# Changes to a minibinder against glutathione S-transferase TAU 25

The target was glutathione S-transferase TAU 25 from Malvaceae.

Target sequence: MEVWNHKSPLLPSDPYQRSQALFWGDYLDKKMYSCGKRIWVGKEDQEEAKEELMQILKTMEGELGDKLYFGGDSIGYVDVALVPFTSWFYTYETCGNFSIEADCPKLIAWAKRCKESESVSKALPDPLEIYGYLLQLKKRLGLN

Starting binder sequence: NEFEEYRKELQRAIRELAENADKLSEEEFDKKLKSVFKEMAAFEAFMIIFEFIAEERKKERKQ

In silico complex, binder last:
Amino acid sequence: MEVWNHKSPLLPSDPYQRSQALFWGDYLDKKMYSCGKRIWVGKEDQEEAKEELMQILKTMEGELGDKLYFGGDSIGYVDVALVPFTSWFYTYETCGNFSIEADCPKLIAWAKRCKESESVSKALPDPLEIYGYLLQLKKRLGLN
Amino acid sequence: NEFEEYRKELQRAIRELAENADKLSEEEFDKKLKSVFKEMAAFEAFMIIFEFIAEERKKERKQ
């Protein structure tokens, strides 16, 4: 089954669909980086950051709804904007001692569907390499 | 600041890739996608490095 074909733009030309896709891309850009860092650094505000992350992911799971991808039947702009953060999920869960899948099972299934695309899987960093790099970075900076 | 501008450039790069995917060969698309994904993953680490540098500058000003 072909789940991704880039013969057409991934950002819709229809004004309402385009506006919605751009909104979600901006939402992720403004919210994901802020809470992610606070989780893996692990200071006093870690629990607040975990709650923020889960609220963001539950919101995105609601937007996904019953669709295979945020782009509908195929990977679109919002999928491309969100799927890179899934390479950090192992780091978040490990450093924060919690499970994303327990509360957001549809989003985890969505991430697995995206990674069936060779383009996506080849492009994404390895989650364990990210975690290993962050452990070394924390050690070099004197954090934990 | 410079990191917010870098984040905005990265967001623009994602949108441009998504908008123009049909104009790229599979090789060009995969290369650009990998570059963007790598930069997105790296940006989170950049934020903590910046904060560390800023704290070190505060210590130096006390001397």
């Amino acid at each position: 089954m072909e789940v991704w074909n880039h013969k057409s733009p991934l950002l819709p030309s229809d004004p309402y669909q385009r506006s919605q896709a751009l909104f979600w891309g901006d939402y992720l850009d403004k919210k994901m980086y802020s809470c992610g860092k606070r989780i893996w650094v692990g200071k006093e505000d870690q629990e607040e950051a975990k709650e923020e992350l889960m609220q963001i992911l539950k919101t995105m799971e609601g937007e996904l709804g019953d669709k295979l991808y945020f782009g509908g039947d195929s990977i679109g702009y919002v999928d491309v904007a969100l799927v890179p953060f899934t390479s950090w999920f192992y780091t978040y869960e490990t450093c924060g001692n919690f499970s994303i899948e327990a509360d957001c099972p549809k989003l985890i299934a969505w991430a697995k569907r995206c990674k069936e695309s060779e383009s996506v899987s080849k492009a994404l960093p390895d989650p364990l390499e990210i975690y290993g790099y962050l452990l070394q970075l924390k050690k070099r900076l004197g954090l934990n | 600041n410079e990191f917010e501008e870098y984040r905005k450039e990265l967001q623009r790069a994602i949108r441009e890739l998504a908008e123009n995917a049909d104009k790229l060969s599979e090789e060009e698309f995969d290369k650009k996608l990998k570059s963007v994904f790598k930069e997105m993953a790296a940006f989170e680490a950049f934020m903590i490095i910046f904060e560390f540098i800023a704290e070190e500058r505060k210590k130096e000003r006390k001397q």

All structures and binding outcomes were predicted by computation, and none were measured.

## Trial 1: F52H

Binder F52, in helix 2, lay against target L141. The modelled interface after F52H was plausibly more stable, and the variant became the working design. Histidine kept the L141 contact, while binder A41 reached target P125 and binder L33 left target W4. A smaller, more polar ring may suit this end of the interface, although the contacts did not clearly explain the gain.

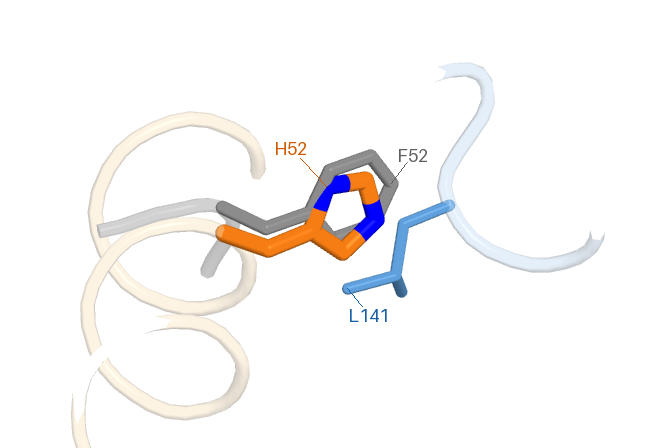
F52H beside target L141, with the old side chain in gray, the new one in orange and the target in blue. Throughout, dashed lines are the polar contacts of just the one model drawn; some don't hold up in repeat predictions, and the text doesn't count them.

## Trial 2: R7M+E26A+L33G

In helix 1, binder R7 formed a salt bridge with target D29 and touched Y33. In helix 2, E26 contacted target H6, and L33 met target S119 and A123. With these changes, the binder was predicted to bind far less readily. No reliable pose emerged. Loss of the salt bridge or a helix-weakening glycine could have contributed, but their effects were not separated.

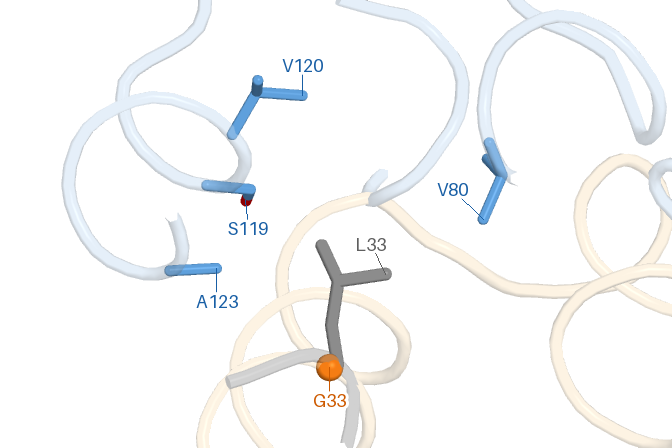
L33G laid onto the earlier pose, with target V80, S119, V120 and A123.

## Trial 3: A18E+A21V+F43M

Binder A18 and A21, in helix 1, both touched target L10, and A18 also met target L11 and Y77. F43, in helix 2, rested on target Y33. For this binder, the combination was predicted to hinder binding greatly. The variant could not be placed with confidence. A charged glutamate may have fitted poorly against the target leucines, though either accompanying change could have been responsible.

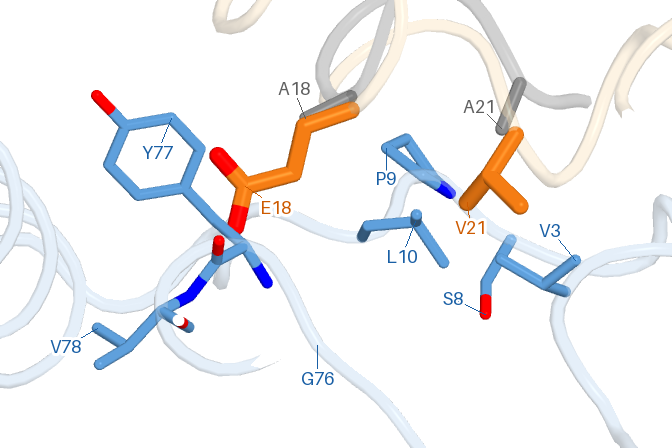
A18E+A21V superimposed on the earlier pose, near target P9, L10 and Y77.

## Trial 4: F37M

Binder F37, in helix 2, sat among target V80, V83, P84, A123 and L124. The sequence containing F37M was predicted to bind much more loosely. It yielded no dependable pose. Methionine is also hydrophobic, so this patch probably favored the shape and rigidity of the ring over a flexible chain.

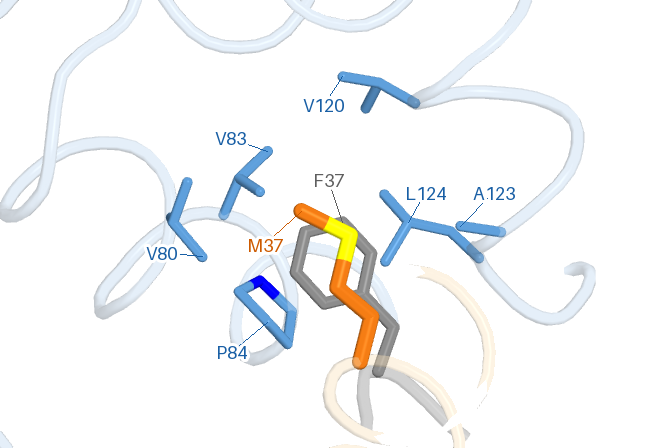
F37M among target V80, V83, P84, V120, A123 and L124.

## Trial 5: Q11Y+K34Q+M40I

Binder Q11, in helix 1, touched target D29 and hydrogen-bonded to Y77. In helix 2, K34 met target A123, and M40 covered target P84 and F85. The predicted interface after these changes was plausibly more stable, and all three joined F52H in the working design.

Binder Y11 lay against target D26 and D29 without the Y77 hydrogen bond, while Q34 and I40 kept their predecessors' partners. Binder I14 gained target A81, A18 lost its backbone hydrogen bond to target L10, and D22 left target S8 and P9. The broad tyrosine ring may have improved packing, but no single change could be credited.

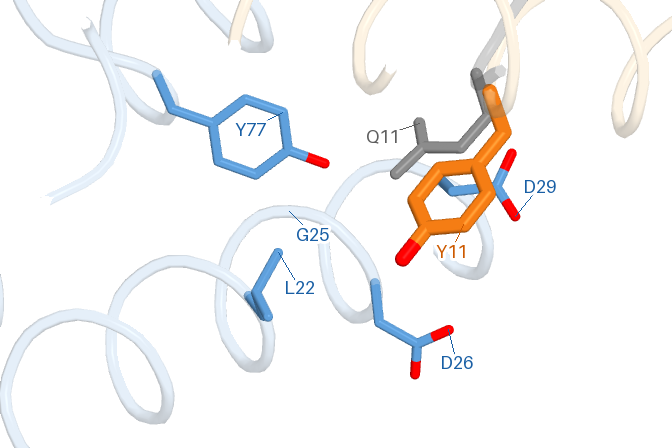
Q11Y with target L22, G25, D26, D29 and Y77.

## Trial 6: F37L

Leucine replaced binder F37, whose ring occupied the patch formed by target V80, V83, P84, A123 and L124. The binder was now expected to bind less readily than the working design. L37 retained target V80, P84 and A123 and reached V120, but lost V83 and L124. The smaller side chain probably filled the patch less completely in this background.

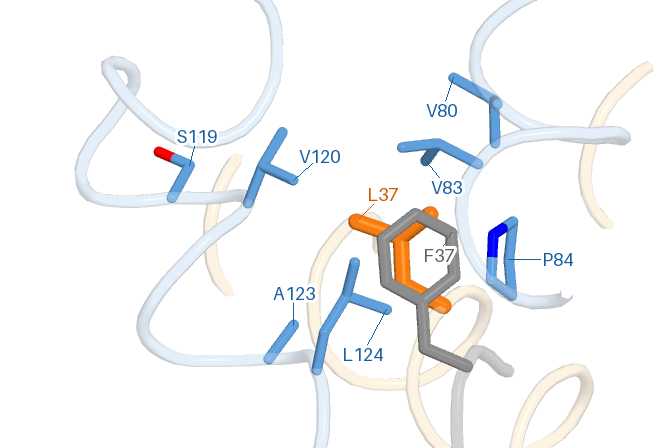
F37L near target V80, V83, P84, V120, A123 and L124.

## Trial 7: I40R

Binder I40, in helix 2, rested on target P84 and F85. For this binder, I40R was computed to hinder binding severely. Arginine kept both contacts and added a salt bridge to target D29 and a hydrogen bond to the A81 backbone. Elsewhere, binder I14 lost target A81, and F29 lost target L10. In this background, the cost of partly burying a charge may have outweighed the new bonds.

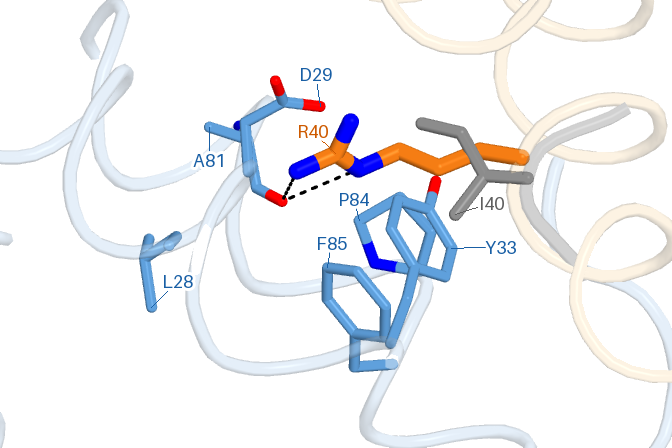
I40R with target D29, Y33, A81, P84 and F85.

## Trial 8: E44K

Binder E44, in helix 2, lay against target G36, K37, W88 and Y92, and hydrogen-bonded to W40, Y92 and the K37 backbone. The sequence containing E44K was predicted to bind far more loosely. Lysine made no persistent target contact, and binder E51 lost its salt bridge to target K37. Lysine's side chain cannot accept hydrogen bonds as a carboxylate does, and target K37 probably repelled it.

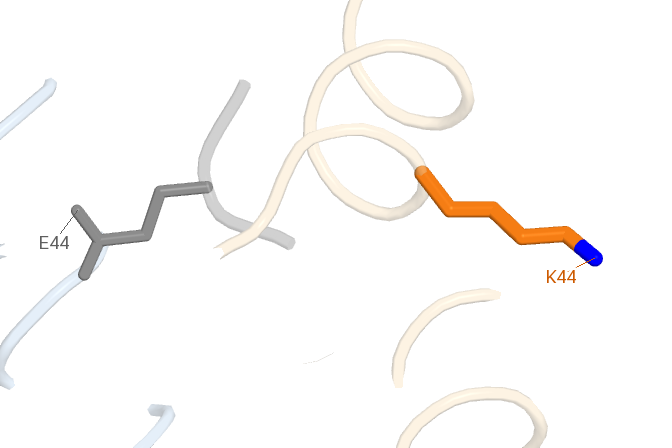
E44K with the old binder laid onto the new pose and no target residue near enough to draw.

## Trial 9: F37L+K38R+I40R

In helix 2, binder F37 occupied the hydrophobic patch around target V83, K38 grazed target P125, and I40 met target P84 and F85. The modelled interface after these changes was plausibly about as stable as before, and the working design was retained.

Binder L37 made the same contacts as in trial 6, and R38 touched target A123. R40 again bonded to target D29 and the A81 backbone. F37L and I40R had each been unfavorable alone, so the effects appeared to depend on context. Leucine may have made room for arginine, or K38R may have compensated.

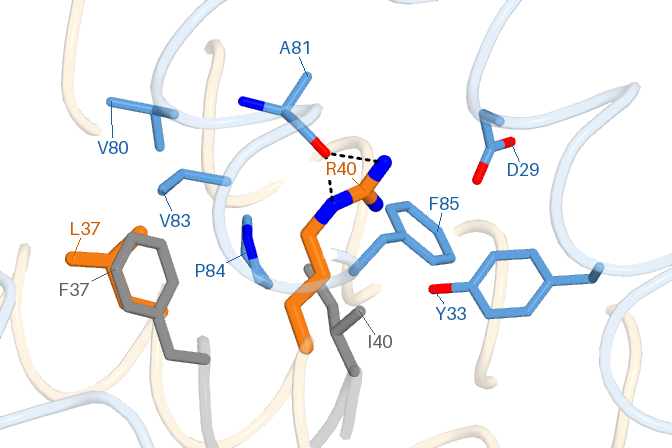
F37L+I40R near target D29, V80, A81, V83, P84 and F85.

## Trial 10: E19I

Binder E19, in helix 1, touched target L11 and formed a salt bridge with target R18. Carrying E19I, the binder was predicted to bind about as before, and the change was not kept. Isoleucine only brushed those two residues. The salt bridge therefore seemed to contribute little, as is common when water competes for both charges.

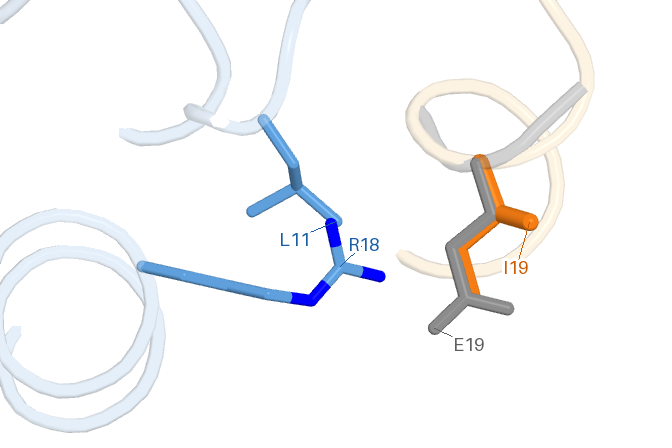
E19I beside target L11 and R18.

## Trial 11: I14Y

Binder I14, in helix 1, lay against target Y77 and A81. For this binder, I14Y was predicted to hinder binding strongly. No trustworthy pose was obtained. The larger ring may have been difficult to accommodate without rearranging its neighbors.

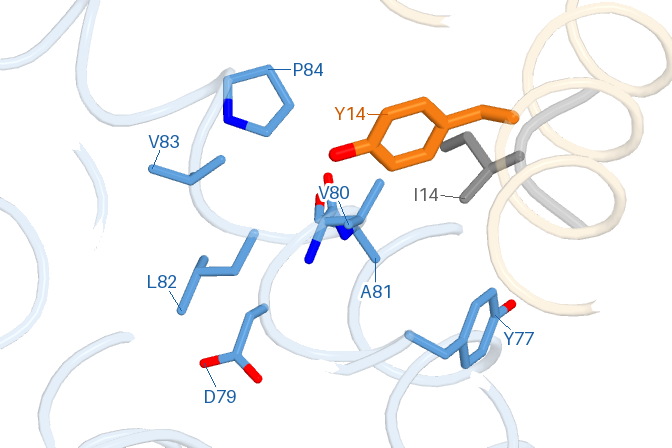
I14Y overlaid on the earlier pose, near target Y77, V80, A81 and P84.

## Trial 12: E44G

Glycine replaced binder E44, the helix 2 residue bonded to target W40, Y92 and the K37 backbone. The sequence containing E44G was expected to bind much more loosely. Glycine lost those bonds and made only marginal contact with target Y33 and W88. Together with E44K, this suggested that the site needed the glutamate's own interactions, and that avoiding positive charge was not enough. Glycine may also have weakened the helix.

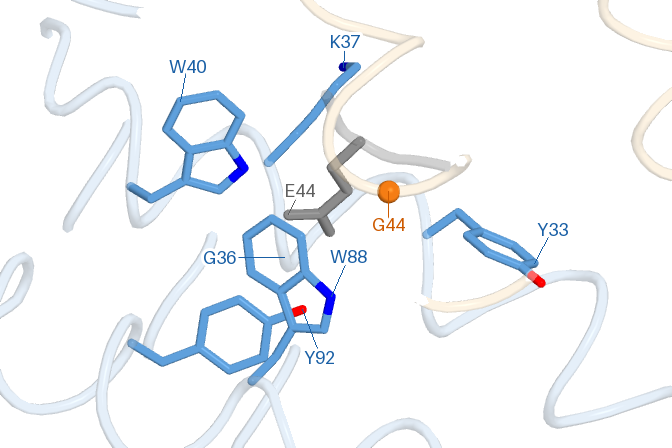
E44G with target Y33, G36, K37, W40, W88 and Y92.

## Trial 13: I14Y+I40R+A45L

Binder I14 touched target Y77 and A81, and I40 touched target P84 and F85. A45, in helix 2, only skimmed target W88, Y133, L134 and L137. The computed interface after these changes was plausibly far less stable.

Binder Y14 met target Y77 and V80 and bonded to the Y77 backbone, so tyrosine could fit in this setting. L45 reached target W88 and Y133, while R40 bonded to target D29 and A81 but left P84 and F85. Binder E19 and D30 lost their salt bridges. The bulkier residues may have gained local contacts at the expense of the overall fit.

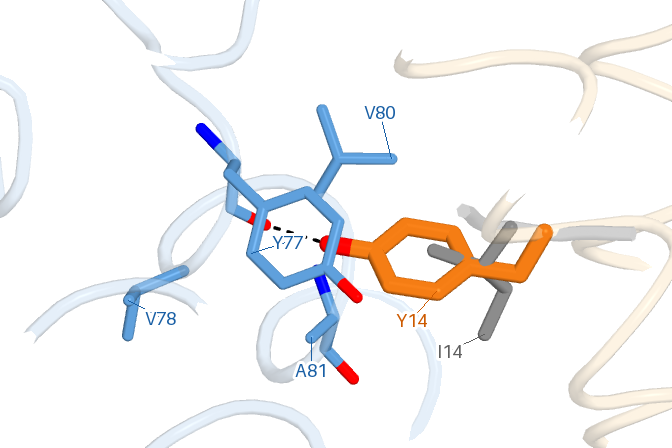
I14Y with target Y77, V78, V80 and A81.

## Trial 14: L24K+L33Q+E51K

Binder L24, in the loop, made a backbone hydrogen bond to target H6. In helix 2, L33 met target W4, S119 and A123, and E51 paired with target K37. With these changes, the binder was predicted to bind far less readily. Its placement was uncertain. A polar residue at position 33 and repulsion from target K37 were both plausible causes, but neither was isolated.

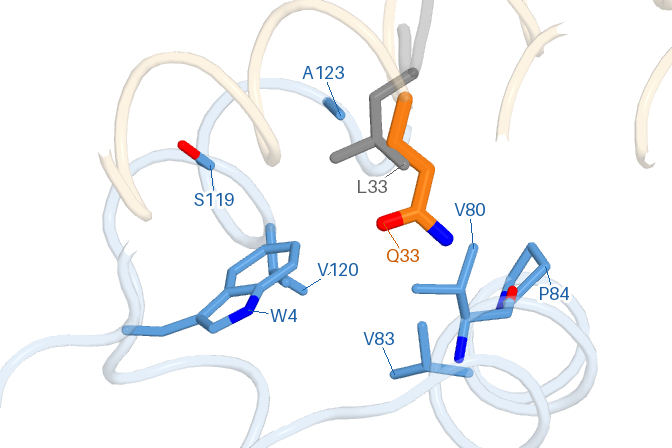
L33Q laid onto the earlier pose, near target W4, V80, S119, V120 and A123.

## Trial 15: R7N+L33Y+F43I

Binder R7 paired with target D29 and, like binder F43, touched target Y33. Binder L33 lay against target W4, S119 and A123. For this binder, the combination was modelled to hinder binding greatly. The pose changed: N7 and I43 had no lasting target contacts, and the new tyrosine met target K37 and hydrogen-bonded to W40. Crowding at binder position 33 or the loss of contacts around target Y33 may have disfavored the original arrangement.

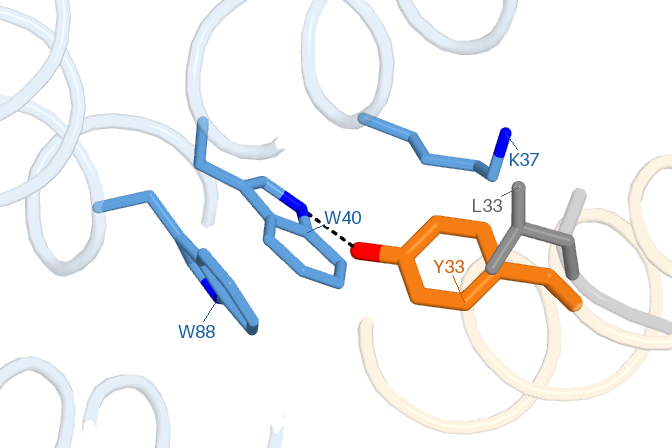
L33Y with the old binder laid onto the new pose, beside target K37, W40 and W88.

## Trial 16: A18Y+S25K+D30N

Binder A18 sat against target L10, L11 and Y77, and loop residue S25 grazed target H6. D30, in helix 2, hydrogen-bonded to target S119 and formed a salt bridge with K122. The sequence containing these changes was predicted to bind far more loosely. No convincing pose emerged. As in trial 3, a larger residue at position 18 may have crowded the site, although removing the D30 charge could also have mattered.

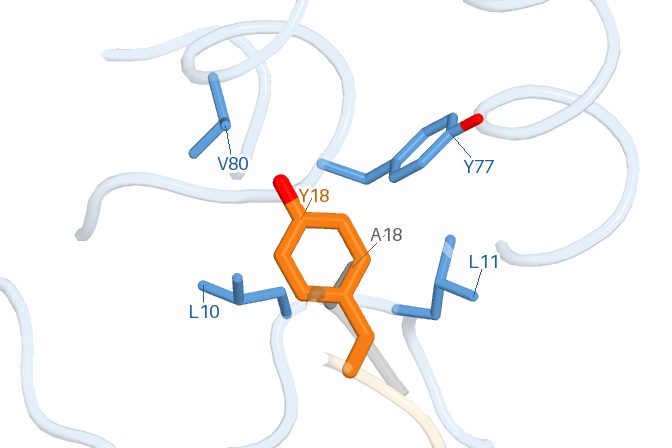
A18Y with target L10, L11, Y77 and V80.

## Final design and target preferences

The best design was that of trial 5, carrying Q11Y+K34Q+M40I+F52H. It was predicted to bind far better than the starting binder, with a confidently modelled interface.

Final binder sequence: NEFEEYRKELYRAIRELAENADKLSEEEFDKKLQSVFKEIAAFEAFMIIFEHIAEERKKERKQ

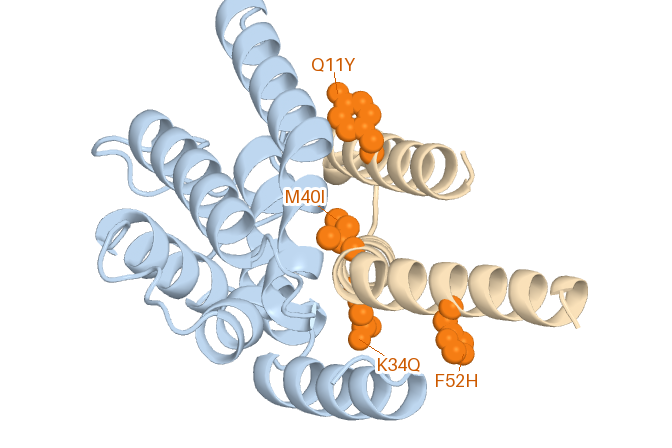
The final complex, with the target in pale blue, the binder in pale orange and side chains that differ from the start as orange spheres.

The predictions most clearly favored glutamate at binder position 44, bonded to target W40, Y92 and the K37 backbone. They also favored phenylalanine at 37 in the hydrophobic patch around target V83, isoleucine at 14 against target Y77 and A81, and a nonpolar residue at 40 over target P84 and F85. Histidine was preferred to phenylalanine at 52, tyrosine at 11 was supported only as part of a combination, and the salt bridge at 19 appeared dispensable.

Combined changes suggested, less firmly, keeping a small residue at binder position 18 and leucine at 33, along with the salt bridges from binder R7, D30 and E51 to target D29, K122 and K37, respectively. The predictions disfavored removing or reversing the charge at 44, tyrosine at 14 and methionine at 37. Leucine at 37 and arginine at 40 were tolerated only together and alongside K38R. Overall, they favored preserving the hydrophobic fit over adding bulk or extra polar bonds within it.